# Fitting a helical minibinder to a DUF943 family protein

This site on a DUF943 family protein from Enterobacteriaceae poses a problem of mixed chemistry. Its strands and loops place acidic and basic side chains close together, among aromatic and aliphatic ones. A binder has to cover the greasy parts without stranding a charge or pressing like charges together.

The target's sequence: MKNKFPVMLLCLFMIGAIYNFWTLRPVSILYVYSDGYGIVNLVVDHMPLTDRGKIGWYLAHREYIQSTYPLFPEIRHRYYVTNVGEGFTNQENSPHEDLRCFPAIDSKKNCVIKDYFLIVDENVNENTRFYVSDGEVEYQMMSEHKLEFIPRPEALQE

The starting 64-residue minibinder: MLSPEDRALAREAADILAADMPKREARIAFSRGELKIPPDMPDYEYYRRIADAVFDYLVDMEYR

Backbone model:
Amino acid sequence: MKNKFPVMLLCLFMIGAIYNFWTLRPVSILYVYSDGYGIVNLVVDHMPLTDRGKIGWYLAHREYIQSTYPLFPEIRHRYYVTNVGEGFTNQENSPHEDLRCFPAIDSKKNCVIKDYFLIVDENVNENTRFYVSDGEVEYQMMSEHKLEFIPRPEALQE
Amino acid sequence: MLSPEDRALAREAADILAADMPKREARIAFSRGELKIPPDMPDYEYYRRIADAVFDYLVDMEYR
Repeated sequence: MKNKFPVMLLCLFMIGAIYNFWTLRPVSILYVYSDGYGIVNLVVDHMPLTDRGKIGWYLAHREYIQSTYPLFPEIRHRYYVTNVGEGFTNQENSPHEDLRCFPAIDSKKNCVIKDYFLIVDENVNENTRFYVSDGEVEYQMMSEHKLEFIPRPEALQE
Repeated sequence: MLSPEDRALAREAADILAADMPKREARIAFSRGELKIPPDMPDYEYYRRIADAVFDYLVDMEYR
């Protein structure tokens, strides 16, 4: 008799499917700040699980970002991407947190924890560079489909 | 990741630049110099990481 074993497998599959749907749902941009001089902050509703997922997400949104915030020669363009976490917070209620606050938001809850899970350098006439894992891992985009890992340089002196 | 000494140097450099001019202007001026670093210079990736730290400190000061 196939009493409980097939039902148990179905339940495990369903639990796994629900978990994967929730954790792999599309990442949405909640807020964008730009100073018009090369800095763009992107606040998203959750972060992709892997470094490749973070870069892939950016690449899927790259055309939108660049059409809205064009690249200019002779200035550096650096994009800082962070997770909103539990929501925008009030600086007064988070005195021990390293915060990034956005004065353009008309609310006292205008800060996020300064934890950039992805930093992107987009400069005219240079390959795009990506910083993941707290800036410890760096990739360079060599072509539309090729990322090259950039090893940490050997230190000249400690 | 930069050594503690290199991070301290980058912060000091950012402090000096931001003391002499408005913080946004300091960032933009620094970035113009940064873009001129020849990619084929010896130890380019090391110096670029120092420059990244300076730039990030300048940005942090600007939006504090």

Every structure and outcome here is computed, and none has been confirmed by experiment. Each design makes substitutions in the best design so far and is compared with it.

## E to Y at position 62

Problem: Is this variant predicted to bind more tightly than the starting design?

Solution: No, much less tightly. Binder E62, on helix 3, sits near the like charge of target D35. Tyrosine removes that repulsion, yet the complex can no longer be modelled with confidence. Perhaps the ring is too bulky here.

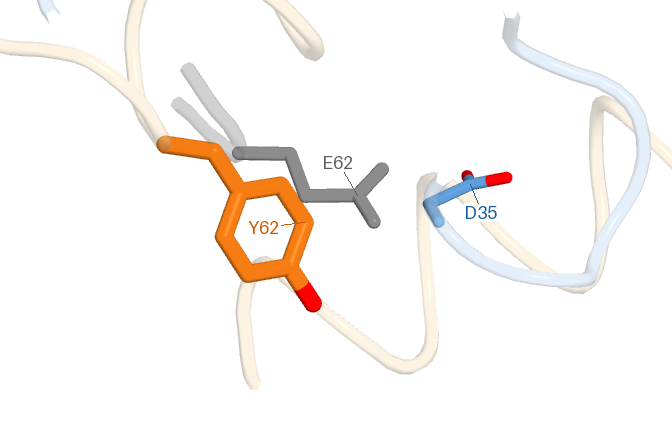
E to Y at position 62 beside target D35, with the old side chain in gray, the new one in orange and the target in blue. Dashes in these pictures mark polar contacts in a single prediction; the description keeps to bonds found in a majority of the models.

## R to Q at position 27, D to W at 43, D to W at 52

Problem: Are these substitutions predicted to strengthen or weaken binding?

Solution: To weaken it greatly, with no reliable placement of the binder. Binder R27 forms a salt bridge with target D35, and binder D52 forms one with target R76 while hydrogen bonding to Y131. Glutamine and tryptophan cannot supply those charges, so either loss could matter. Binder D43 lies in a loop without lasting target contact.

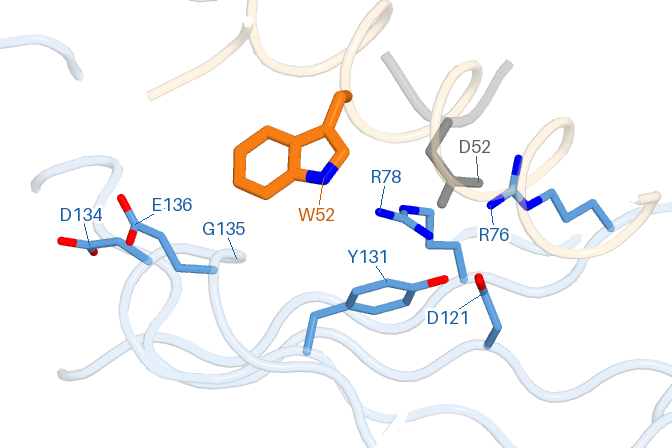
D to W at position 52, overlaid on the earlier pose, near target R76, R78, D121 and Y131.

## R to Y at position 49, E to L at 62, Y to R at 63

Problem: Would dropping this design mean missing a better predicted binder?

Solution: No, predicted binding falls sharply and the pose becomes uncertain. Binder R49 pairs with target E138, which tyrosine cannot do by charge. Binder Y63 rests against target Y33 and R100, where an arginine might be repelled. Leucine also removes the charge near target D35, but the effects cannot be separated.

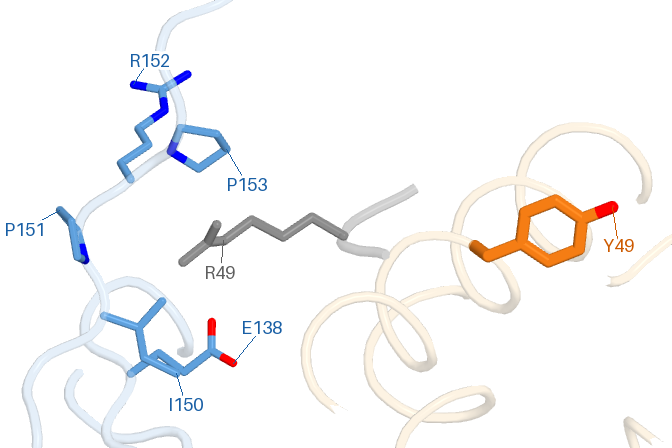
R to Y at position 49, overlaid on the earlier pose, near target E138, R152 and P153.

## E to Q at position 34, R to K at 48, E to Q at 62

Problem: Is the effect on predicted affinity positive, negative or null?

Solution: Positive, and all three substitutions carry forward. Binder Q62 hydrogen bonds to target D35, replacing a repulsion with an amide of similar size. On helix 2, Q34 exchanges a salt bridge to target R76 for a hydrogen bond. Binder K48 pairs with target D121 instead of E138, and binder D60 gains a salt bridge to target R100. Relief at D35 is a plausible contributor, though this design does not isolate it.

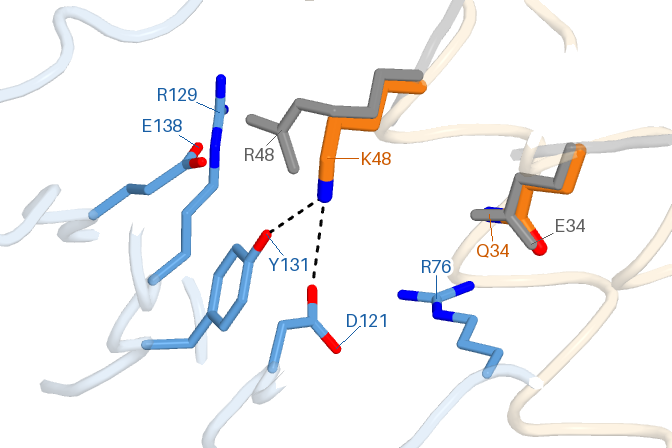
R to K at position 48 and E to Q at 34, with target R76, D121, R129, Y131 and E138.

## L to K at position 35, D to L at 43, D to E at 56

Problem: Does this variant bind more tightly in the model than the best design so far?

Solution: No, far less tightly, and it finds no dependable pose. Binder L35 lies against target I75, a hydrophobic contact poorly suited to lysine. Binder D56 engages target R78 and Y80, and glutamate may overreach them despite keeping the charge. Position 43 has no steady contact to lose.

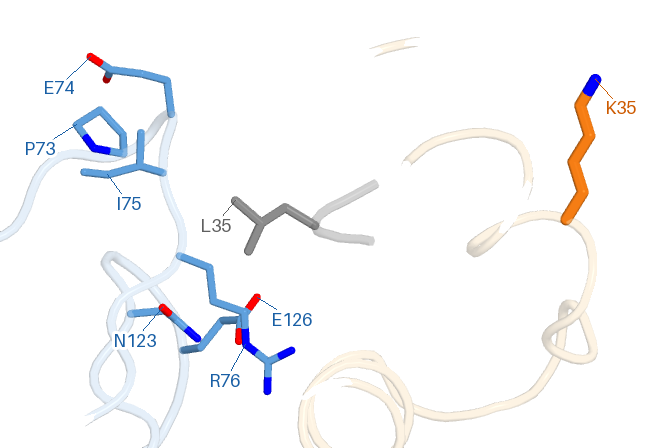
L to K at position 35, overlaid on the earlier pose, near target E74, I75 and R76.

## F to Y at position 55, V to M at 59

Problem: Should we expect this pair to strengthen or weaken binding?

Solution: It is predicted to weaken binding severely, leaving the pose unresolved. Binder F55 and V59 both cover target I39, with F55 also meeting R76 and R78, and V59 meeting Y80. An added hydroxyl or a longer side chain may overfill this patch.

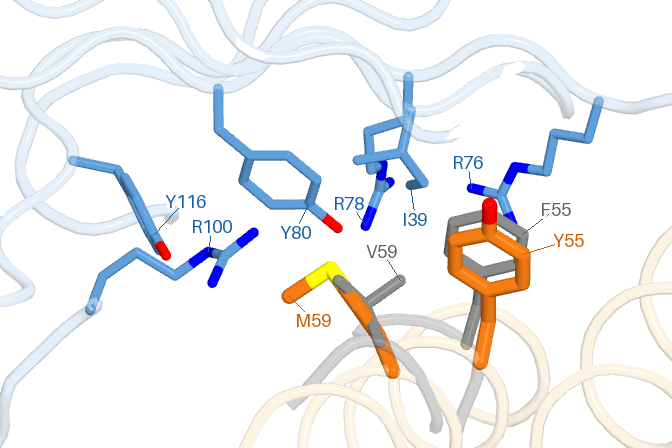
F to Y at position 55 and V to M at 59, with target I39, R76, R78 and Y80.

## K to P at position 23, K to R at 48

Problem: If we set this design aside, do we lose a better predicted binder?

Solution: Yes, predicted binding improves, and both substitutions stay. The restored binder R48 keeps lysine's salt bridge to target D121 and adds E126, while giving up the hydrogen bond to Y131. Its broad guanidinium group may suit neighbouring acids. Binder R24 also gains a salt bridge to target D35. Position 23 has no steady target contact, but proline could help by stiffening that end of helix 2.

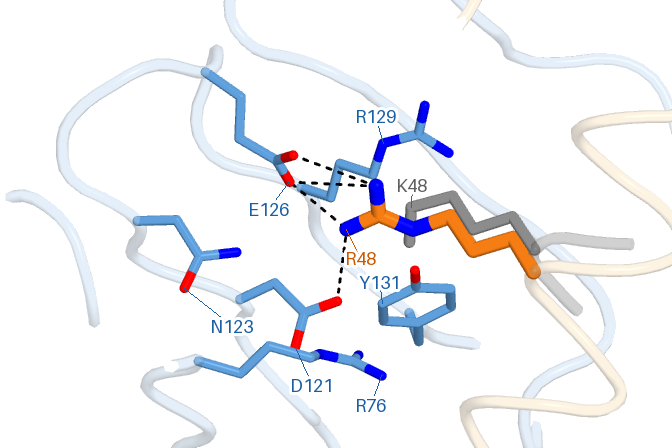
K to R at position 48, with target D121, E126, R129 and Y131.

## Y to W at position 44, D to E at 52

Problem: Is the computed effect on affinity positive, negative or null?

Solution: Strongly negative, with no trustworthy pose. Binder D52 bridges target R76 and R78 while sitting near the acidic D121, so extra length could upset a delicate balance. Binder Y44 only grazes target R129, but its larger replacement may also be responsible.

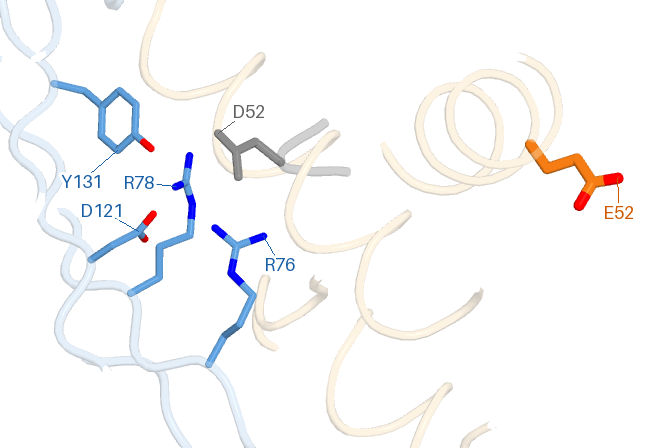
D to E at position 52, overlaid on the earlier pose, among target R76, R78, D121 and Y131.

## R to H at position 48, Q to H at 62

Problem: Is the double histidine variant predicted to bind more tightly than the best design so far?

Solution: No, much less tightly, and its placement is uncertain. Histidine is shorter than arginine and mostly neutral, so it probably cannot maintain binder R48's salt bridges to target D121 and E126. Its ring may also fail to reproduce binder Q62's hydrogen bond to target D35.

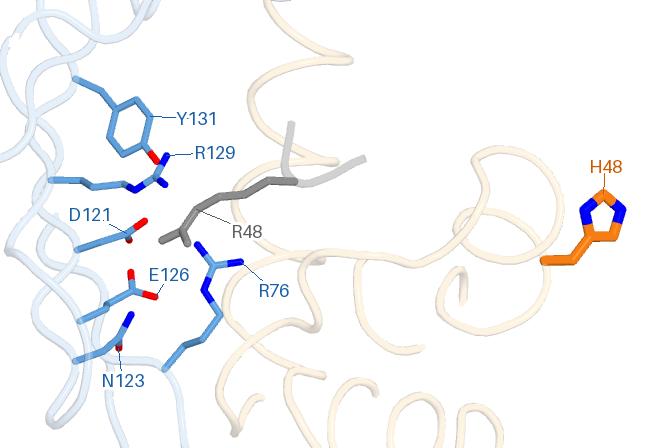
R to H at position 48, overlaid on the earlier pose, near target D121, E126 and R129.

## M to R at position 1, R to Y at 48

Problem: Does the prediction point to stronger or weaker binding?

Solution: Far weaker, with no convincing pose. Binder M1 hydrogen bonds to target E136 through its backbone, which arginine could in principle preserve. Tyrosine at 48 has no charge to offer target D121 and E126, making it the likelier cause.

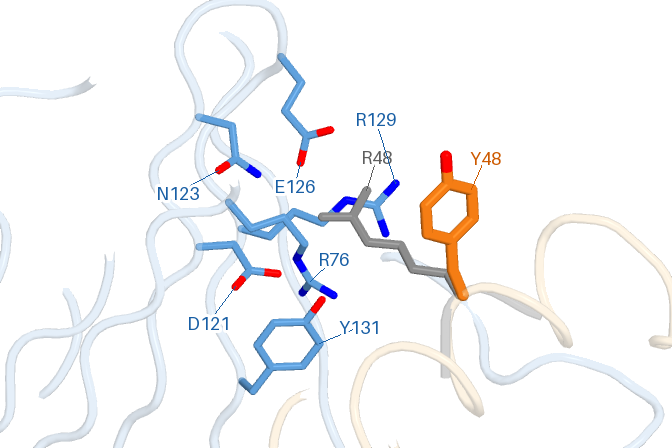
R to Y at position 48, overlaid on the earlier pose, near target D121, E126 and R129.

## L to Y at position 35, R to W at 48

Problem: Would discarding this pair cost us a better predicted binder?

Solution: No, predicted binding declines steeply. Binder Y35 keeps contact with target R76 and hydrogen bonds to N123, but leaves E74 and I75. Binder W48 hydrogen bonds to target Y131 and loses arginine's salt bridges. Binder R24 also releases target D35. The new hydrogen bonds apparently cannot repay the lost packing and charge pairing.

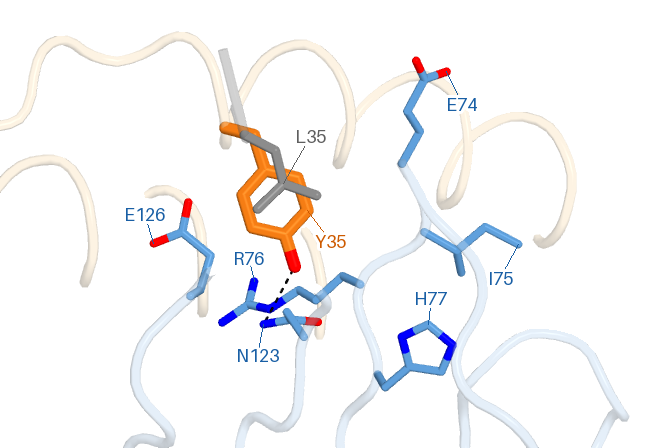
L to Y at position 35, with target E74, I75, R76 and N123.

## Y to L at position 63

Problem: Is this substitution's effect on predicted affinity positive, negative or null?

Solution: Positive, and it carries forward. At the end of helix 3, binder Y63 contacts target Y33, I39 and R100 and hydrogen bonds to N41. Leucine gives up I39 and N41, keeps Y33 and R100, and reaches F102 and P103. A compact nonpolar side chain seems to fit this hydrophobic corner better, even though binder D52 loses its salt bridge to target R76.

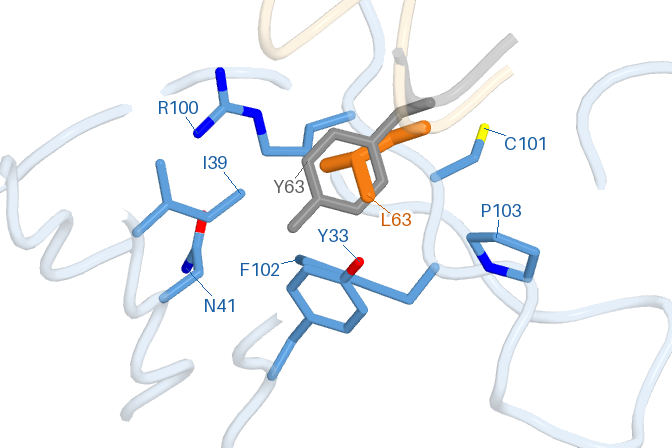
Y to L at position 63, with target Y33, N41, R100, F102 and P103.

## A to I at position 13, I to R at 16

Problem: In the model, does this variant bind more tightly than the best design so far?

Solution: No, about as tightly, so neither substitution is kept. Both sit on binder helix 1, without steady target contact before or after. Binder D52 regains target R76, to no evident benefit.

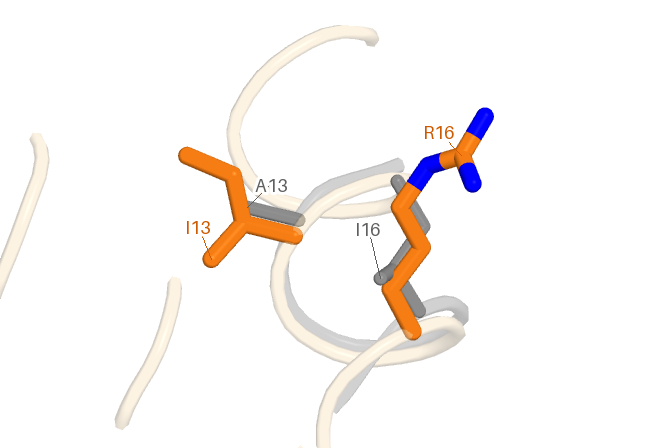
A to I at position 13 and I to R at 16, with no target residue close enough to draw.

## E to R at position 12, G to L at 33, K to A at 36

Problem: Is this trio predicted to strengthen or weaken binding?

Solution: Neither; predicted binding stays about the same, and the trio is not kept. None of these binder positions holds a lasting target contact in either form. Binder R48 and R49 lose hydrogen bonds to target Y131 and the G135 backbone, with little apparent cost.

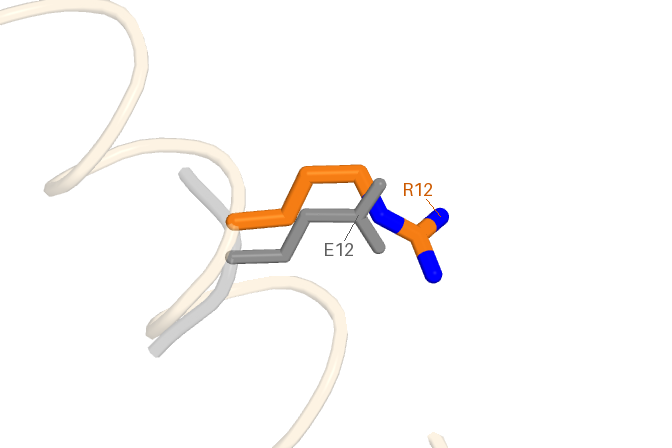
E to R at position 12, with no target residue near enough to show.

## I to A at position 37

Problem: Would passing over this substitution mean missing a better predicted binder?

Solution: No, predicted binding drops heavily and the pose is in doubt. Binder I37 has no steady target contact, so the interface offers no explanation. It may support the loop between helices 2 and 3.

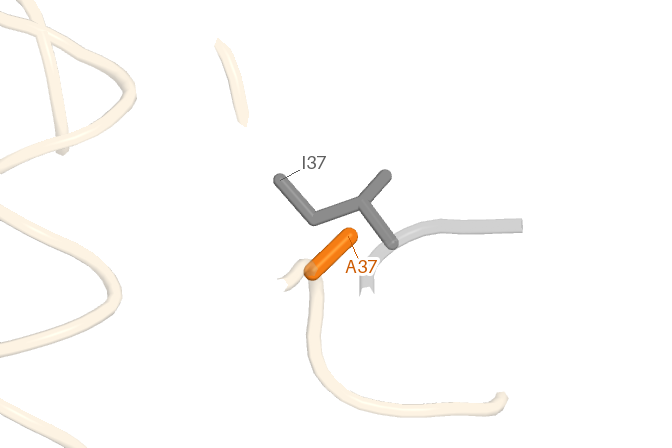
I to A at position 37, overlaid on the earlier pose, with no target residue close enough to draw.

## Y to H at position 46, D to N at 60

Problem: Is the expected effect on affinity positive, negative or null?

Solution: Strongly negative. Binder Y46 leans on target A155 and L156, and histidine loses both. Binder D60 forms salt bridges with target R100 and K114, whereas neutral asparagine merely brushes K114. Binder M1 and L2 lose contacts too. Both ends of helix 3 seem to loosen, so neither substitution can be singled out.

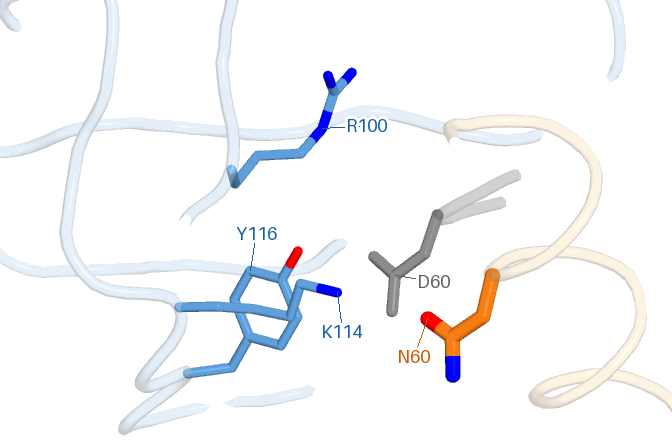
D to N at position 60, with target R100, K114 and Y116.

## M to F at position 1, I to F at 28, R to K at 49

Problem: Is this variant modelled as a tighter binder than the best design so far?

Solution: No, as a much weaker one. Binder F1 still touches target E136 but loses the backbone hydrogen bonds to it and R152. Binder F28 leaves target Y37 and only skims E74 and I75. Binder K49 keeps target E138 and P153 but loses G135 and L156. Binder R24 and S31 also lose contacts, suggesting that helix 2 shifts.

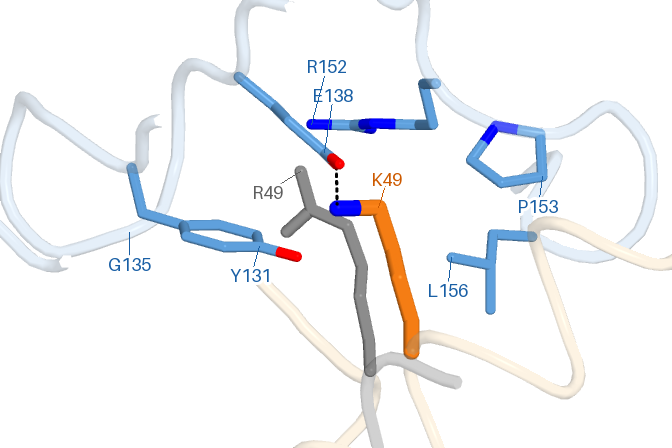
R to K at position 49, with target G135, E138, P153 and L156.

## E to R at position 12

Problem: On its own, is this substitution predicted to strengthen or weaken binding?

Solution: To weaken it greatly. Binder position 12 makes no steady target contact either way, yet binder M1 loses its backbone hydrogen bonds and S31 leaves target I75. The same substitution was tolerated alongside those at 33 and 36, so any effect is probably indirect and dependent on context. The contacts do not explain the difference.

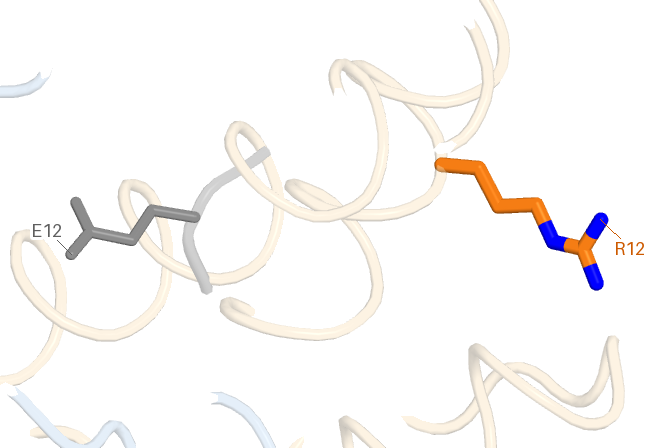
E to R at position 12, with the old binder overlaid on the new pose and no target residue close enough to draw.

## What this target wants from a binder

The best design overall carries K to P at position 23, E to Q at 34 and 62, and Y to L at 63, with arginine restored at 48. It is predicted to bind far better than the start, with a confidently modelled interface.

Its sequence: MLSPEDRALAREAADILAADMPPREARIAFSRGQLKIPPDMPDYEYYRRIADAVFDYLVDMQLR

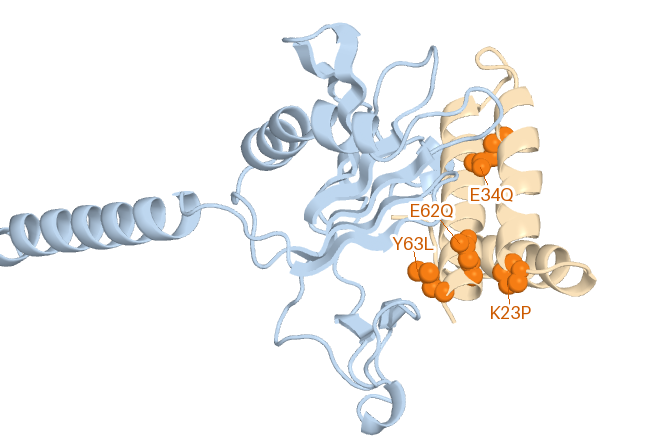
The final complex, with the target in pale blue, the binder in pale orange and side chains that differ from the start as orange spheres.

The predictions favor an interface carried by helices 2 and 3, with charges matched locally. Binder R24 and R27 meet target D35, while R48 and R49 meet E138 in the final model. Short acids at binder positions 52 and 56 face target R78, and D60 faces R100 and K114. Near target D35, a neutral amide at 62 appears suitable.

They also favor closely fitted nonpolar contacts: binder F55 and V59 over target I39, L35 against I75, I28 against Y37, Y46 against A155 and L156, and L63 beside F102 and P103. Only the leucine at 63 shows its benefit in isolation; most other preferences are inferred from grouped substitutions.

The predictions discourage rings at binder positions 48 and 62, longer side chains at 52, 56 and 59, and removing paired charges along helix 3. Positions away from the target need care too, particularly I37 in the binder's loop.